The target is a DUF982 domain-containing protein from Alphaproteobacteria.

Target sequence: MIEVNWGETITLYAPKYKKIEHFRTIEKAQYWLRCKWPEMTAQRSEALLKTQLAMDCLIPVGEAKNAFITAAHAAGYSTRTAT

Starting antibody Fv, with heavy (H:) and light (L:) chains each numbered sequentially: VH: EVQLQQSGAELVRPGASVKLSCTASGFTSYISLSHWVKQRPEQGLEWIGRIFLKNGKTRYAPKFQDKATITADTSSNTAYLQLSSLTSEDTAVYYCTRVGLENGVQINYWGQGTTLTVSS VL: DIQMTQTTSSLSASLGDRVTISCRASQDIKGNVNWYQQKPDGTVKLLIYYNDFLNSGVPSRFSGSGSGTDYSLTISNLEQEDIATYFCQQHLQNPHTFGGGTKVEIK

Folding the sequences together gives this model.
């Protein structure tokens, strides 16, 4: 399976969860939203839909990336991006 | 409130074509997909395909690629399913769905279904 | 194509029972499963999407669970209005296939 690259790495971290995790692809972000997400929020649901739409080439990758970052902030993560 | 209204029941002869419609009201988001599903008692539910209303991009199940054509008219918020070269195998109830985002919330609604009968 | 199997085509339960409906995929679908309710009059509603997300307006007595190839829908306290046929659907791969359905009836 070929994974879709954001073009940069998104790093999620929070003292609350005692984890730092790096996200380079949409597929990893979607897996975490489905399987490893700490809270059931509307922002999680929006990110799930937009990541799928981007993987289907229906919306820009950047829109899915922004939805993922928004879901991360709503769940209490801080985020950093690096190219 | 989102409502999906499908066109009325159809009785058609083999070999003809039919165009079914599905109009949404109360749904204004640019993120909007319409799916179509076929239901027969012995075959259950079958996903036909979908259209992204904003740009008209479609995806079809392989089984339906030469049978079905999905289109949309964004100005009337209506999706269409055209079925060609009808046979008795096409006798079924056809559902449309609308999936999208409304005020940041994912929504998924189904129409009431349209009964298609193909009979000589 | 990914096959979705609901081995129980019909089940009977009493009001207030905990009902579990099973669905098995022919390969790992990574939680890409929806659950639908079809009432006797033909009305269809989405109950659960992405395995365990409760759709807006769906009673909290409904829940989804599972992973890999094995998934289930649970009704924690069966009510009269829950008399319906329940379908799973995978949305990982084209075509988005459905299970054969499980009809829930009252004893």
């Amino acid at each position: 399976m070929i994974e879709v690259n954001w073009g940069e790495t998104i790093t999620l971290y929070a003292p609350k969860y005692k984890k730092i995790e790096h996200f380079r692809t949409i597929e990893k972000a979607q897996y975490w939203l489905r399987c490893k997400w700490p809270e059931m929020t509307a922002q999680r649901s929006e990110a799930l839909l937009k990541t799928q739409l981007a993987m289907d080439c229906l919306i820009p990758v950047g829109e899915a990336k922004n939805a993922f970052i928004t879901a991360a902030h709503a769940a209490g993560y801080s985020t950093r991006t690096a190219t | 409130e989102v409502q999906l209204q499908q066109s009325g029941a159809e009785l058609v002869r083999p070999g003809a074509s039919v165009k079914l419609s599905c109009t949404a009201s109360g749904f204004t988001s640019y993120i909007s997909l319409s799916h179509w599903v076929k239901q027969r008692p012995e075959q259950g539910l079958e996903w036909i395909g979908r259209i992204f209303l904003k740009n008209g991009k479609t995806r079809y199940a392989p089984k339906f690629q030469d049978k079905a054509t999905i289109t949309a008219d964004t100005s009337s918020n209506t999706a269409y399913l055209q079925l060609s070269s009808l046979t008795s195998e096409d006798t079924a109830v056809y559902y449309c769905t609308r999936v999208g985002l409304e005020n940041g919330v994912q929504i998924n609604y189904w129409g009431q279904g349209t009964t298609l009968t193909v009979s000589s | 194509d990914i096959q979705m199997t609901q081995t129980t085509s019909s089940l009977s339960a009493s009001l207030g029972d905990r009902v579990t409906i099973s669905c098995r995929a022919s390969q790992d679908i990574k939680g890409n499963v929806n659950w639908y309710q079809q009432k006797p009059d033909g009305t269809v509603k989405l109950l659960i999407y992405y395995n365990d997300f409760l759709n807006s307006g769906v009673p909290s007595r409904f829940s989804g669970s599972g992973s890999g190839t094995d998934y289930s829908l649970t009704i924690s306290n069966l009510e009269q209005e829950d008399i319906a046929t329940y379908f799973c659907q995978q949305h990982l791969q084209n075509p988005h296939t459905f299970g054969g359905g499980t009809k829930v009836e009252i004893k």

All structures and binding effects described here are predicted by computation rather than measured.

The first mutant, H:Lys57→Arg + L:Asn32→Val + L:Asn94→Tyr, is predicted to strengthen binding over the starting design. In CDR-L3, L:Tyr94 lies against the target's Asp56 and hydrogen-bonds to it, where asparagine had no lasting contact (target residues carry no prefix). In CDR-L1, L:Val32 rests on Arg34, which asparagine only grazed. In CDR-H2, H:Arg57 keeps lysine's contact with Leu58 and its hydrogen bond to the Cys57 backbone. The gains seem to outweigh two losses: H:Leu101 leaves Lys50, and H:Gln106 gives up its hydrogen bond to Ser45. This mutant becomes the running best.

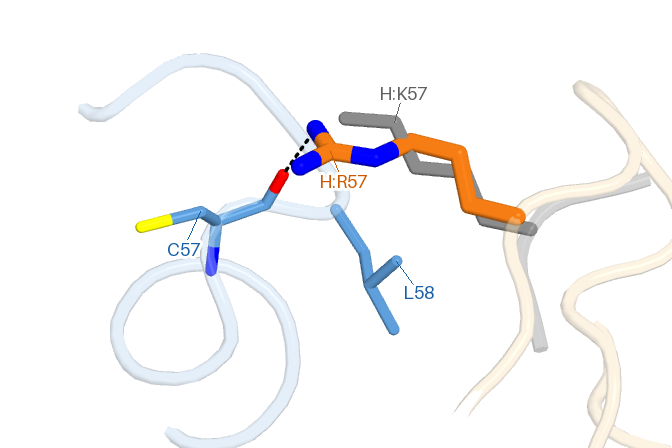
H:Lys57→Arg beside Cys57 and Leu58, with the old side chain gray, the new one orange and target residues blue. Each close-up shows one of several predicted models, with close polar atoms joined by dashes; the discussion ignores those that don't recur across predictions.

H:Phe52→Val + H:Gln106→Ile is expected to make little difference. The small valine in CDR-H2 loses the ring's contacts with Leu58 and Ile59. The antibody adopts a different pose, in which H:Ile106 of CDR-H3 meets Cys57, Leu58 and Ile59, whereas glutamine only brushed Ser45 and Leu49. One hydrophobic contact may be standing in for another. The running best is unchanged.

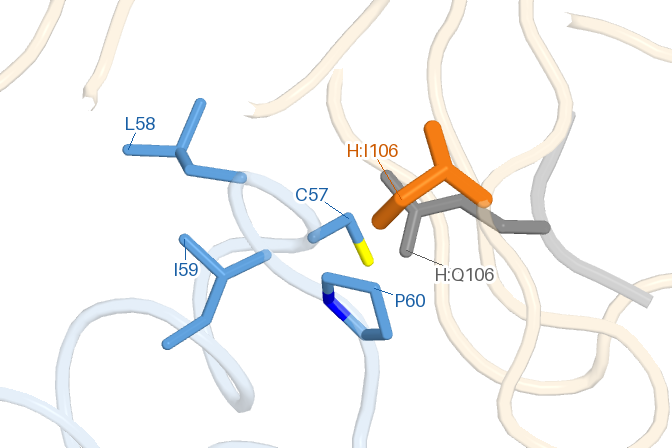
H:Gln106→Ile with Cys57, Leu58, Ile59 and Pro60, the old binder laid onto the new pose.

H:Phe52→Leu + L:Phe53→Pro is computed to be unfavorable and is set aside. H:Leu52 scarcely reaches Leu58. In CDR-L2, L:Phe53 covered Met40, Arg44 and Leu48, but proline retains only Met40. The pose shifts, separating H:Leu33 from Leu53 and H:Arg57 from Leu58. The aromatic rings probably supply surface that the smaller residues cannot, though their separate costs are unknown.

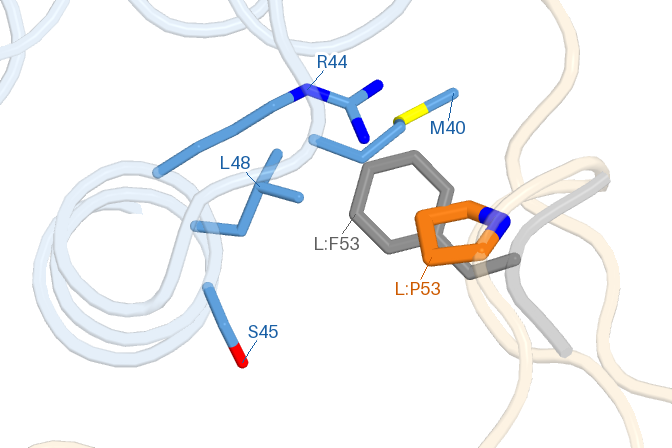
L:Phe53→Pro near Met40, Arg44, Ser45 and Leu48.

With H:Gly104→Asp + L:His91→Pro, binding is predicted to weaken greatly, and neither replacement is kept. H:Gly104 in CDR-H3 lightly touched Ala42 and Glu46, as L:His91 in CDR-L3 did Gln52. The mutant has no reliable modelled complex, so explanations are conjecture: aspartate could repel Glu46, and losing glycine or adding proline could distort a loop.

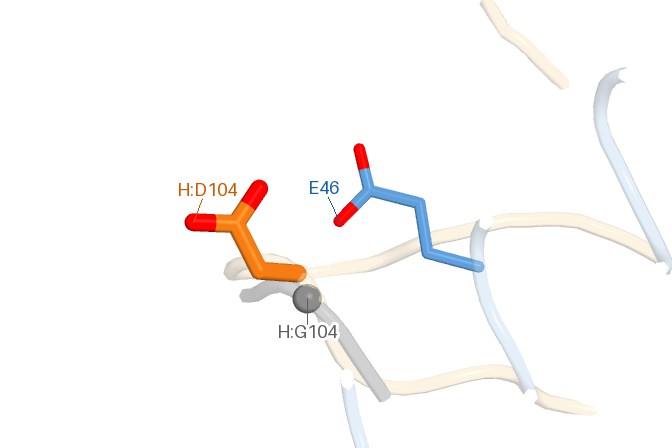
H:Gly104→Asp beside Glu46.

H:Ile31→Leu + L:Val32→Leu is expected to help greatly. In CDR-H1, isoleucine only skimmed Leu53, while leucine settles against both Lys50 and Leu53 on the target helix. L:Leu32 maintains the contact with Arg34. Both replacements move the side-chain branch away from the backbone, which may improve the fit, but neither can take the credit alone. Both enter the running best.

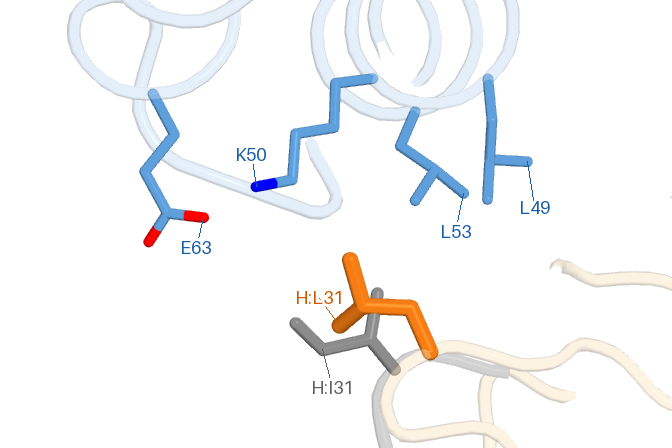
H:Ile31→Leu with Leu49, Lys50, Leu53 and Glu63.

H:Leu101→His + L:Leu92→Asp + L:Tyr94→Trp is computed to be highly unfavorable and is dropped. H:Leu101 in CDR-H3 lay along Ser45, Glu46 and Leu49, L:Leu92 in CDR-L3 rested on Met1, and L:Tyr94 hydrogen-bonded to Asp56. No dependable arrangement emerges for the mutant. Making two nonpolar contacts polar while removing the tyrosine hydroxyl is a plausible cause.

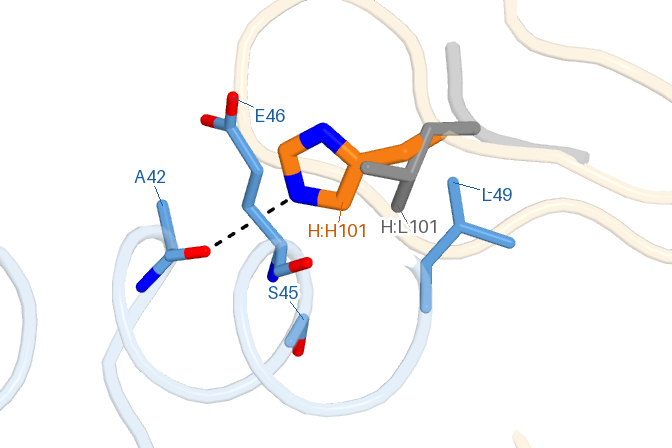
H:Leu101→His near Ala42, Ser45, Glu46 and Leu49.

The pair H:Leu31→Phe + L:His91→Arg is expected to hurt badly, so the running best stands. Again the antibody cannot be placed with confidence. Phenylalanine may be too bulky for leucine's place against Lys50 and Leu53, or the long, charged arginine may not fit where histidine just reached Gln52.

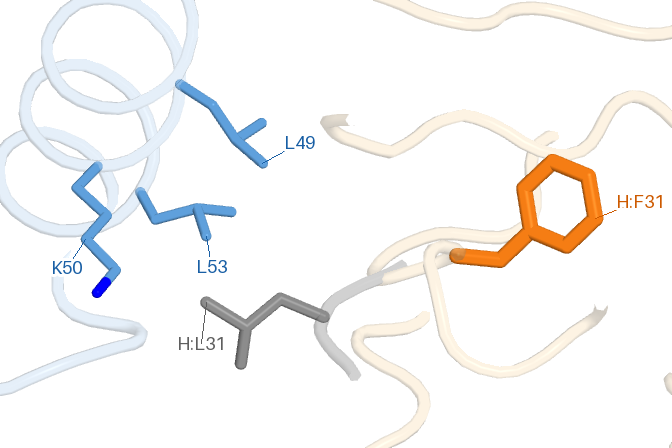
H:Leu31→Phe with Leu49, Lys50 and Leu53, the mutant laid onto the earlier design's pose.

H:Gln106→Ile + H:Ile107→Val, both in CDR-H3, is predicted to strengthen binding and becomes the running best. Glutamine had no stable contact by this stage, whereas H:Ile106 sits against Ser45 and Leu48. Position H:107 makes no lasting contact either way, and H:Leu101 loses Leu49. The new nonpolar contact is the likeliest benefit, although an indirect effect of valine is possible. The same isoleucine gave no net gain alongside H:Val52, so context appears to matter.

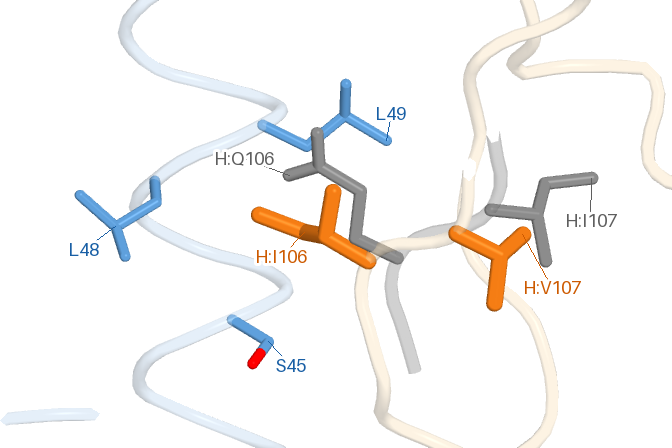
H:Gln106→Ile + H:Ile107→Val near Ser45, Leu48 and Leu49.

H:Ser29→Thr + L:Leu32→Val + L:Gln93→Lys is expected to hurt and is not adopted. The shorter L:Val32 only grazes Arg34, and position H:29 in CDR-H1 engages the target with neither residue. L:Lys93 in CDR-L3 makes fuller contact with Met1 than glutamine did, and H:Leu31 gains Leu49. These additions may be too little to offset the looser fit at Arg34.

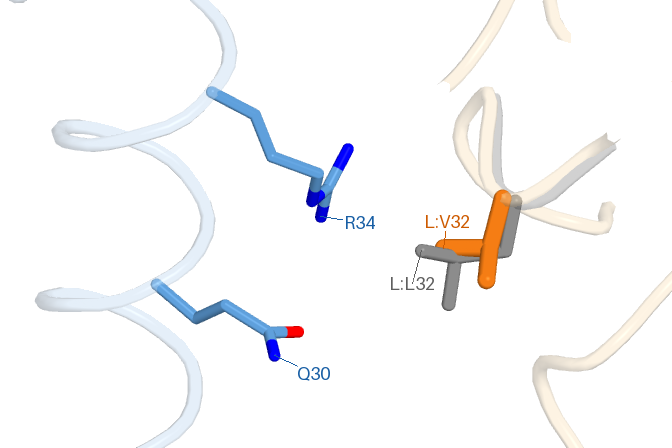
L:Leu32→Val beside Gln30 and Arg34.

Predicted binding is about unchanged for H:Val105→Ala + L:Leu32→Val + L:Gln93→Lys. Here L:Val32 stays against Arg34, and L:Lys93 again lies on Met1. Position H:105 in CDR-H3 just brushes Ser45 as either valine or alanine. With the contacts largely preserved, a tie is reasonable, and the running best remains.

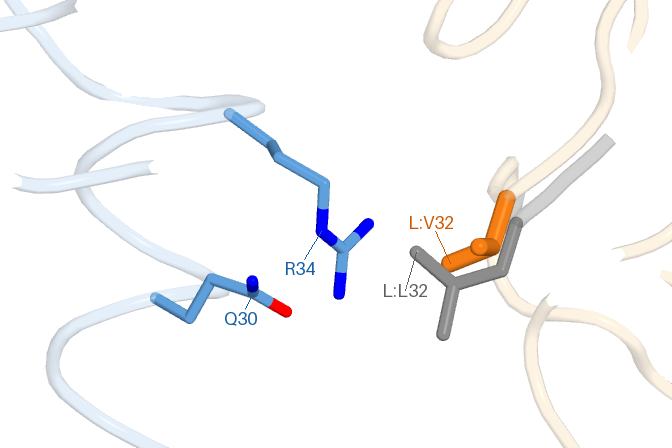
L:Leu32→Val with the target's Gln30 and Arg34.

L:Leu32→Val + L:Asn55→His is computed to be unfavorable and is discarded. The antibody shifts, L:Val32 trades Arg34 for a faint touch on Leu53, and H:Arg57 loses its hydrogen bond to the Cys57 backbone. Position L:55 in CDR-L2 has no persistent contact before or after, so any effect it has is presumably indirect.

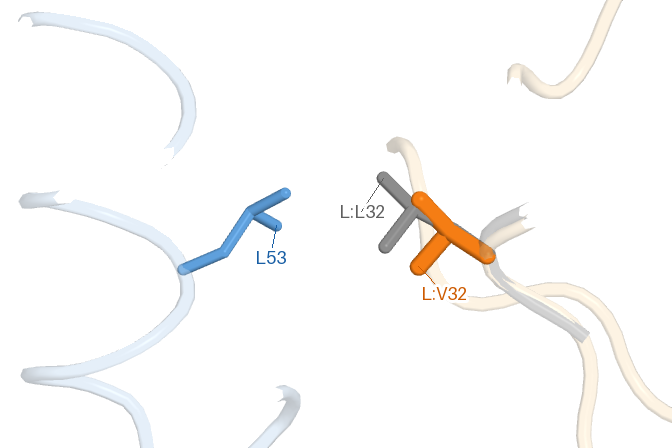
L:Leu32→Val near Leu53, the old binder laid onto the new pose.

H:Val105→Ala + L:Leu32→Val is computed to be roughly neutral and is not carried forward. L:Val32 holds Arg34, and H:Ala105 keeps the marginal touch on Ser45. The same pair also tied when L:Lys93 accompanied it, which suggests that the lysine's contact with Met1 adds little.

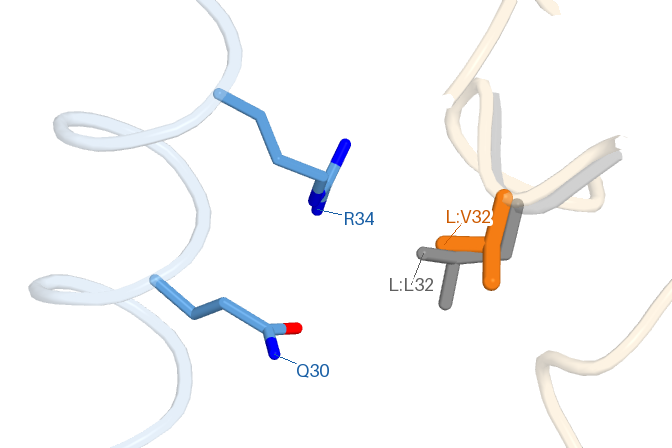
L:Leu32→Val next to Gln30 and Arg34.

For H:Val99→Leu + L:Leu32→Val, binding is predicted to weaken, leaving the running best in place. L:Val32 still meets Arg34, and neither side chain at H:99 in CDR-H3 has a steady partner on the target. The contacts do not explain this loss.

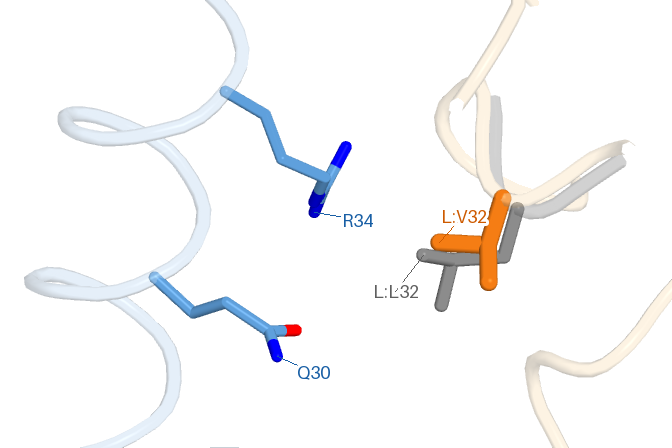
L:Leu32→Val shown with Gln30 and Arg34.

H:Phe52→Leu + L:Gly31→Val is expected to hurt severely and is rejected. H:Phe52 spanned Leu53, Leu58 and Ile59, while leucine reaches only Leu58. There are gains too: L:Val31 in CDR-L1 leans on Arg34, which glycine hardly touched, H:Leu101 regains Leu49, and L:His91 forms a backbone hydrogen bond with Gln52. Added contacts need not mean a better design, and the ring's hydrophobic cluster may matter more, though replacing glycine could also strain the loop.

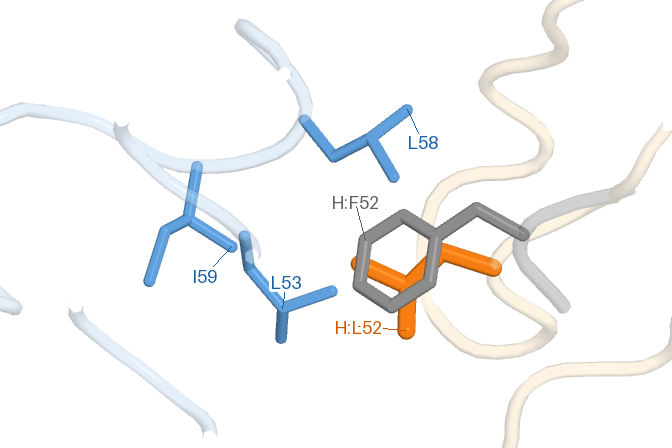
H:Phe52→Leu with Leu53, Leu58 and Ile59.

L:Leu32→Phe + L:Phe53→Tyr is computed to be strongly unfavorable and is not kept. L:Phe32 contacts Gln30 as well as Arg34. L:Tyr53 retains Arg34, Met40 and Arg44 and adds hydrogen bonds to Arg44 and the Arg34 backbone, but loses Leu48. Those bonds may not repay the lost nonpolar contact and the cost of stripping water from a hydroxyl, or the ring at L:32 may crowd its site.

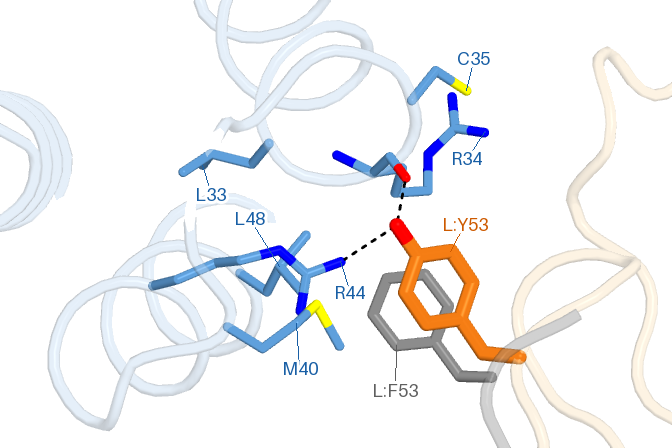
L:Phe53→Tyr among Leu33, Arg34, Cys35, Met40, Arg44 and Leu48.

H:Leu101→Thr + H:Gly104→Tyr + L:Tyr94→Asn is predicted to weaken binding sharply and is abandoned. It yields no trustworthy pose. Previously H:Leu101 rested on Ser45 and Glu46, the H:Gly104 backbone hydrogen-bonded to Ser45, and L:Tyr94 held Asp56. Threonine and asparagine may be too short for their partners, and tyrosine too large for glycine's close approach.

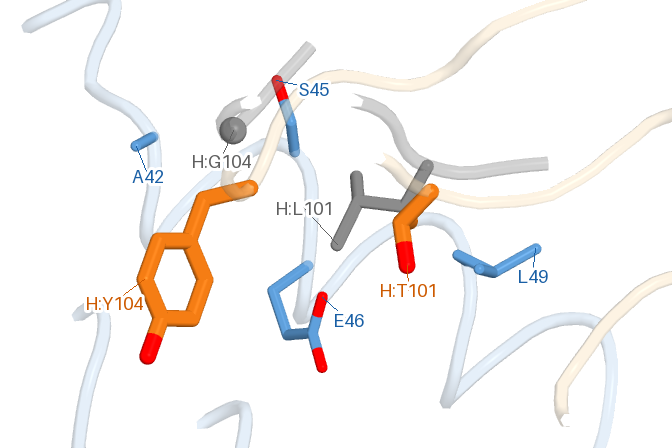
H:Leu101→Thr + H:Gly104→Tyr near Ala42, Ser45, Glu46 and Leu49.

H:Leu33→Thr + H:Leu101→Phe + L:Tyr50→Asp is expected to hurt greatly, and the running best holds. In CDR-H1, threonine nearly loses leucine's contact with Leu53. In CDR-L2, L:Asp50 stays against Arg34 and forms a salt bridge with it, but gives up tyrosine's contact with Leu48. H:Phe101 adds Leu49 to Ser45 and Glu46, and H:Tyr30 gains a hydrogen bond to Glu46. The gains probably cannot make up for poorer coverage of Leu48 and Leu53.

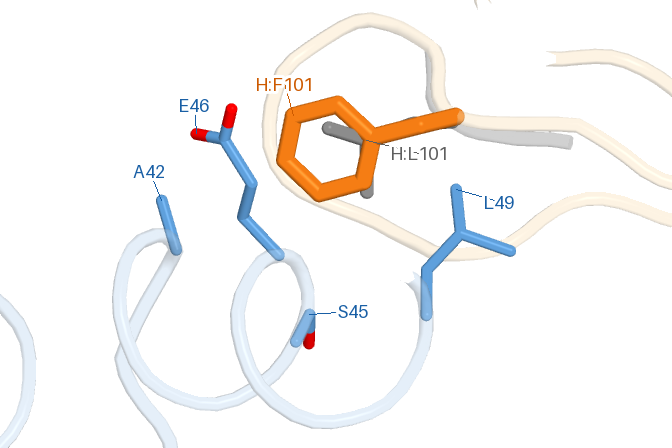
H:Leu101→Phe with Ala42, Ser45, Glu46 and Leu49.

The best design overall carries H:Ile31→Leu + H:Lys57→Arg + H:Gln106→Ile + H:Ile107→Val + L:Asn32→Leu + L:Asn94→Tyr. Its interface is modelled with confidence, and it is predicted to bind far better than the starting design.

Final sequence: VH: EVQLQQSGAELVRPGASVKLSCTASGFTSYLSLSHWVKQRPEQGLEWIGRIFLKNGRTRYAPKFQDKATITADTSSNTAYLQLSSLTSEDTAVYYCTRVGLENGVIVNYWGQGTTLTVSS VL: DIQMTQTTSSLSASLGDRVTISCRASQDIKGLVNWYQQKPDGTVKLLIYYNDFLNSGVPSRFSGSGSGTDYSLTISNLEQEDIATYFCQQHLQYPHTFGGGTKVEIK

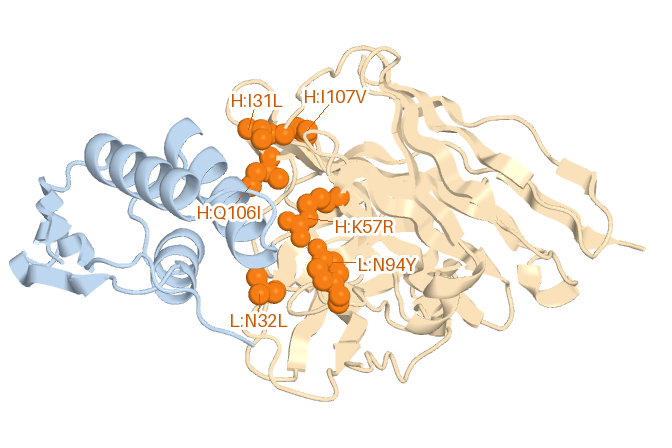
The whole final complex, with the target pale blue, the binder pale orange and side chains that differ from the start as orange spheres.

Against this target, the predictions favor well-fitted nonpolar coverage of two patches. Around Leu53, Leu58 and Ile59, they favor leucines at H:31 and H:33 and phenylalanine at H:52. Around Arg34, Met40, Arg44, Ser45 and Leu48, they favor aromatic L:Tyr50 and L:Phe53 with aliphatic H:Leu101, H:Ile106 and L:Leu32. Mutants returning L:32 to valine tie at best, and only when H:Ala105 is also present.

Polar contacts border these patches in the model. L:Tyr94 hydrogen-bonds to Asp56, H:Arg57 and H:Asn55 to the backbone of Cys57 and Leu58 respectively, and H:Lys54 forms a salt bridge with Glu63. H:Gly104 and L:Lys30 make backbone hydrogen bonds with Ser45 and Arg34 respectively, and H:Arg50 also helps cover Leu58.

Because the replacements come in groups, the cautions are inferences. The predictions disfavor shrinking the aromatic residues, enlarging the glycines at H:104 and L:31, putting rings at H:31 or L:32, making H:101 polar, and placing proline or arginine at L:91. They also disfavor giving up coverage of the target's leucines in exchange for a new hydrogen bond or salt bridge.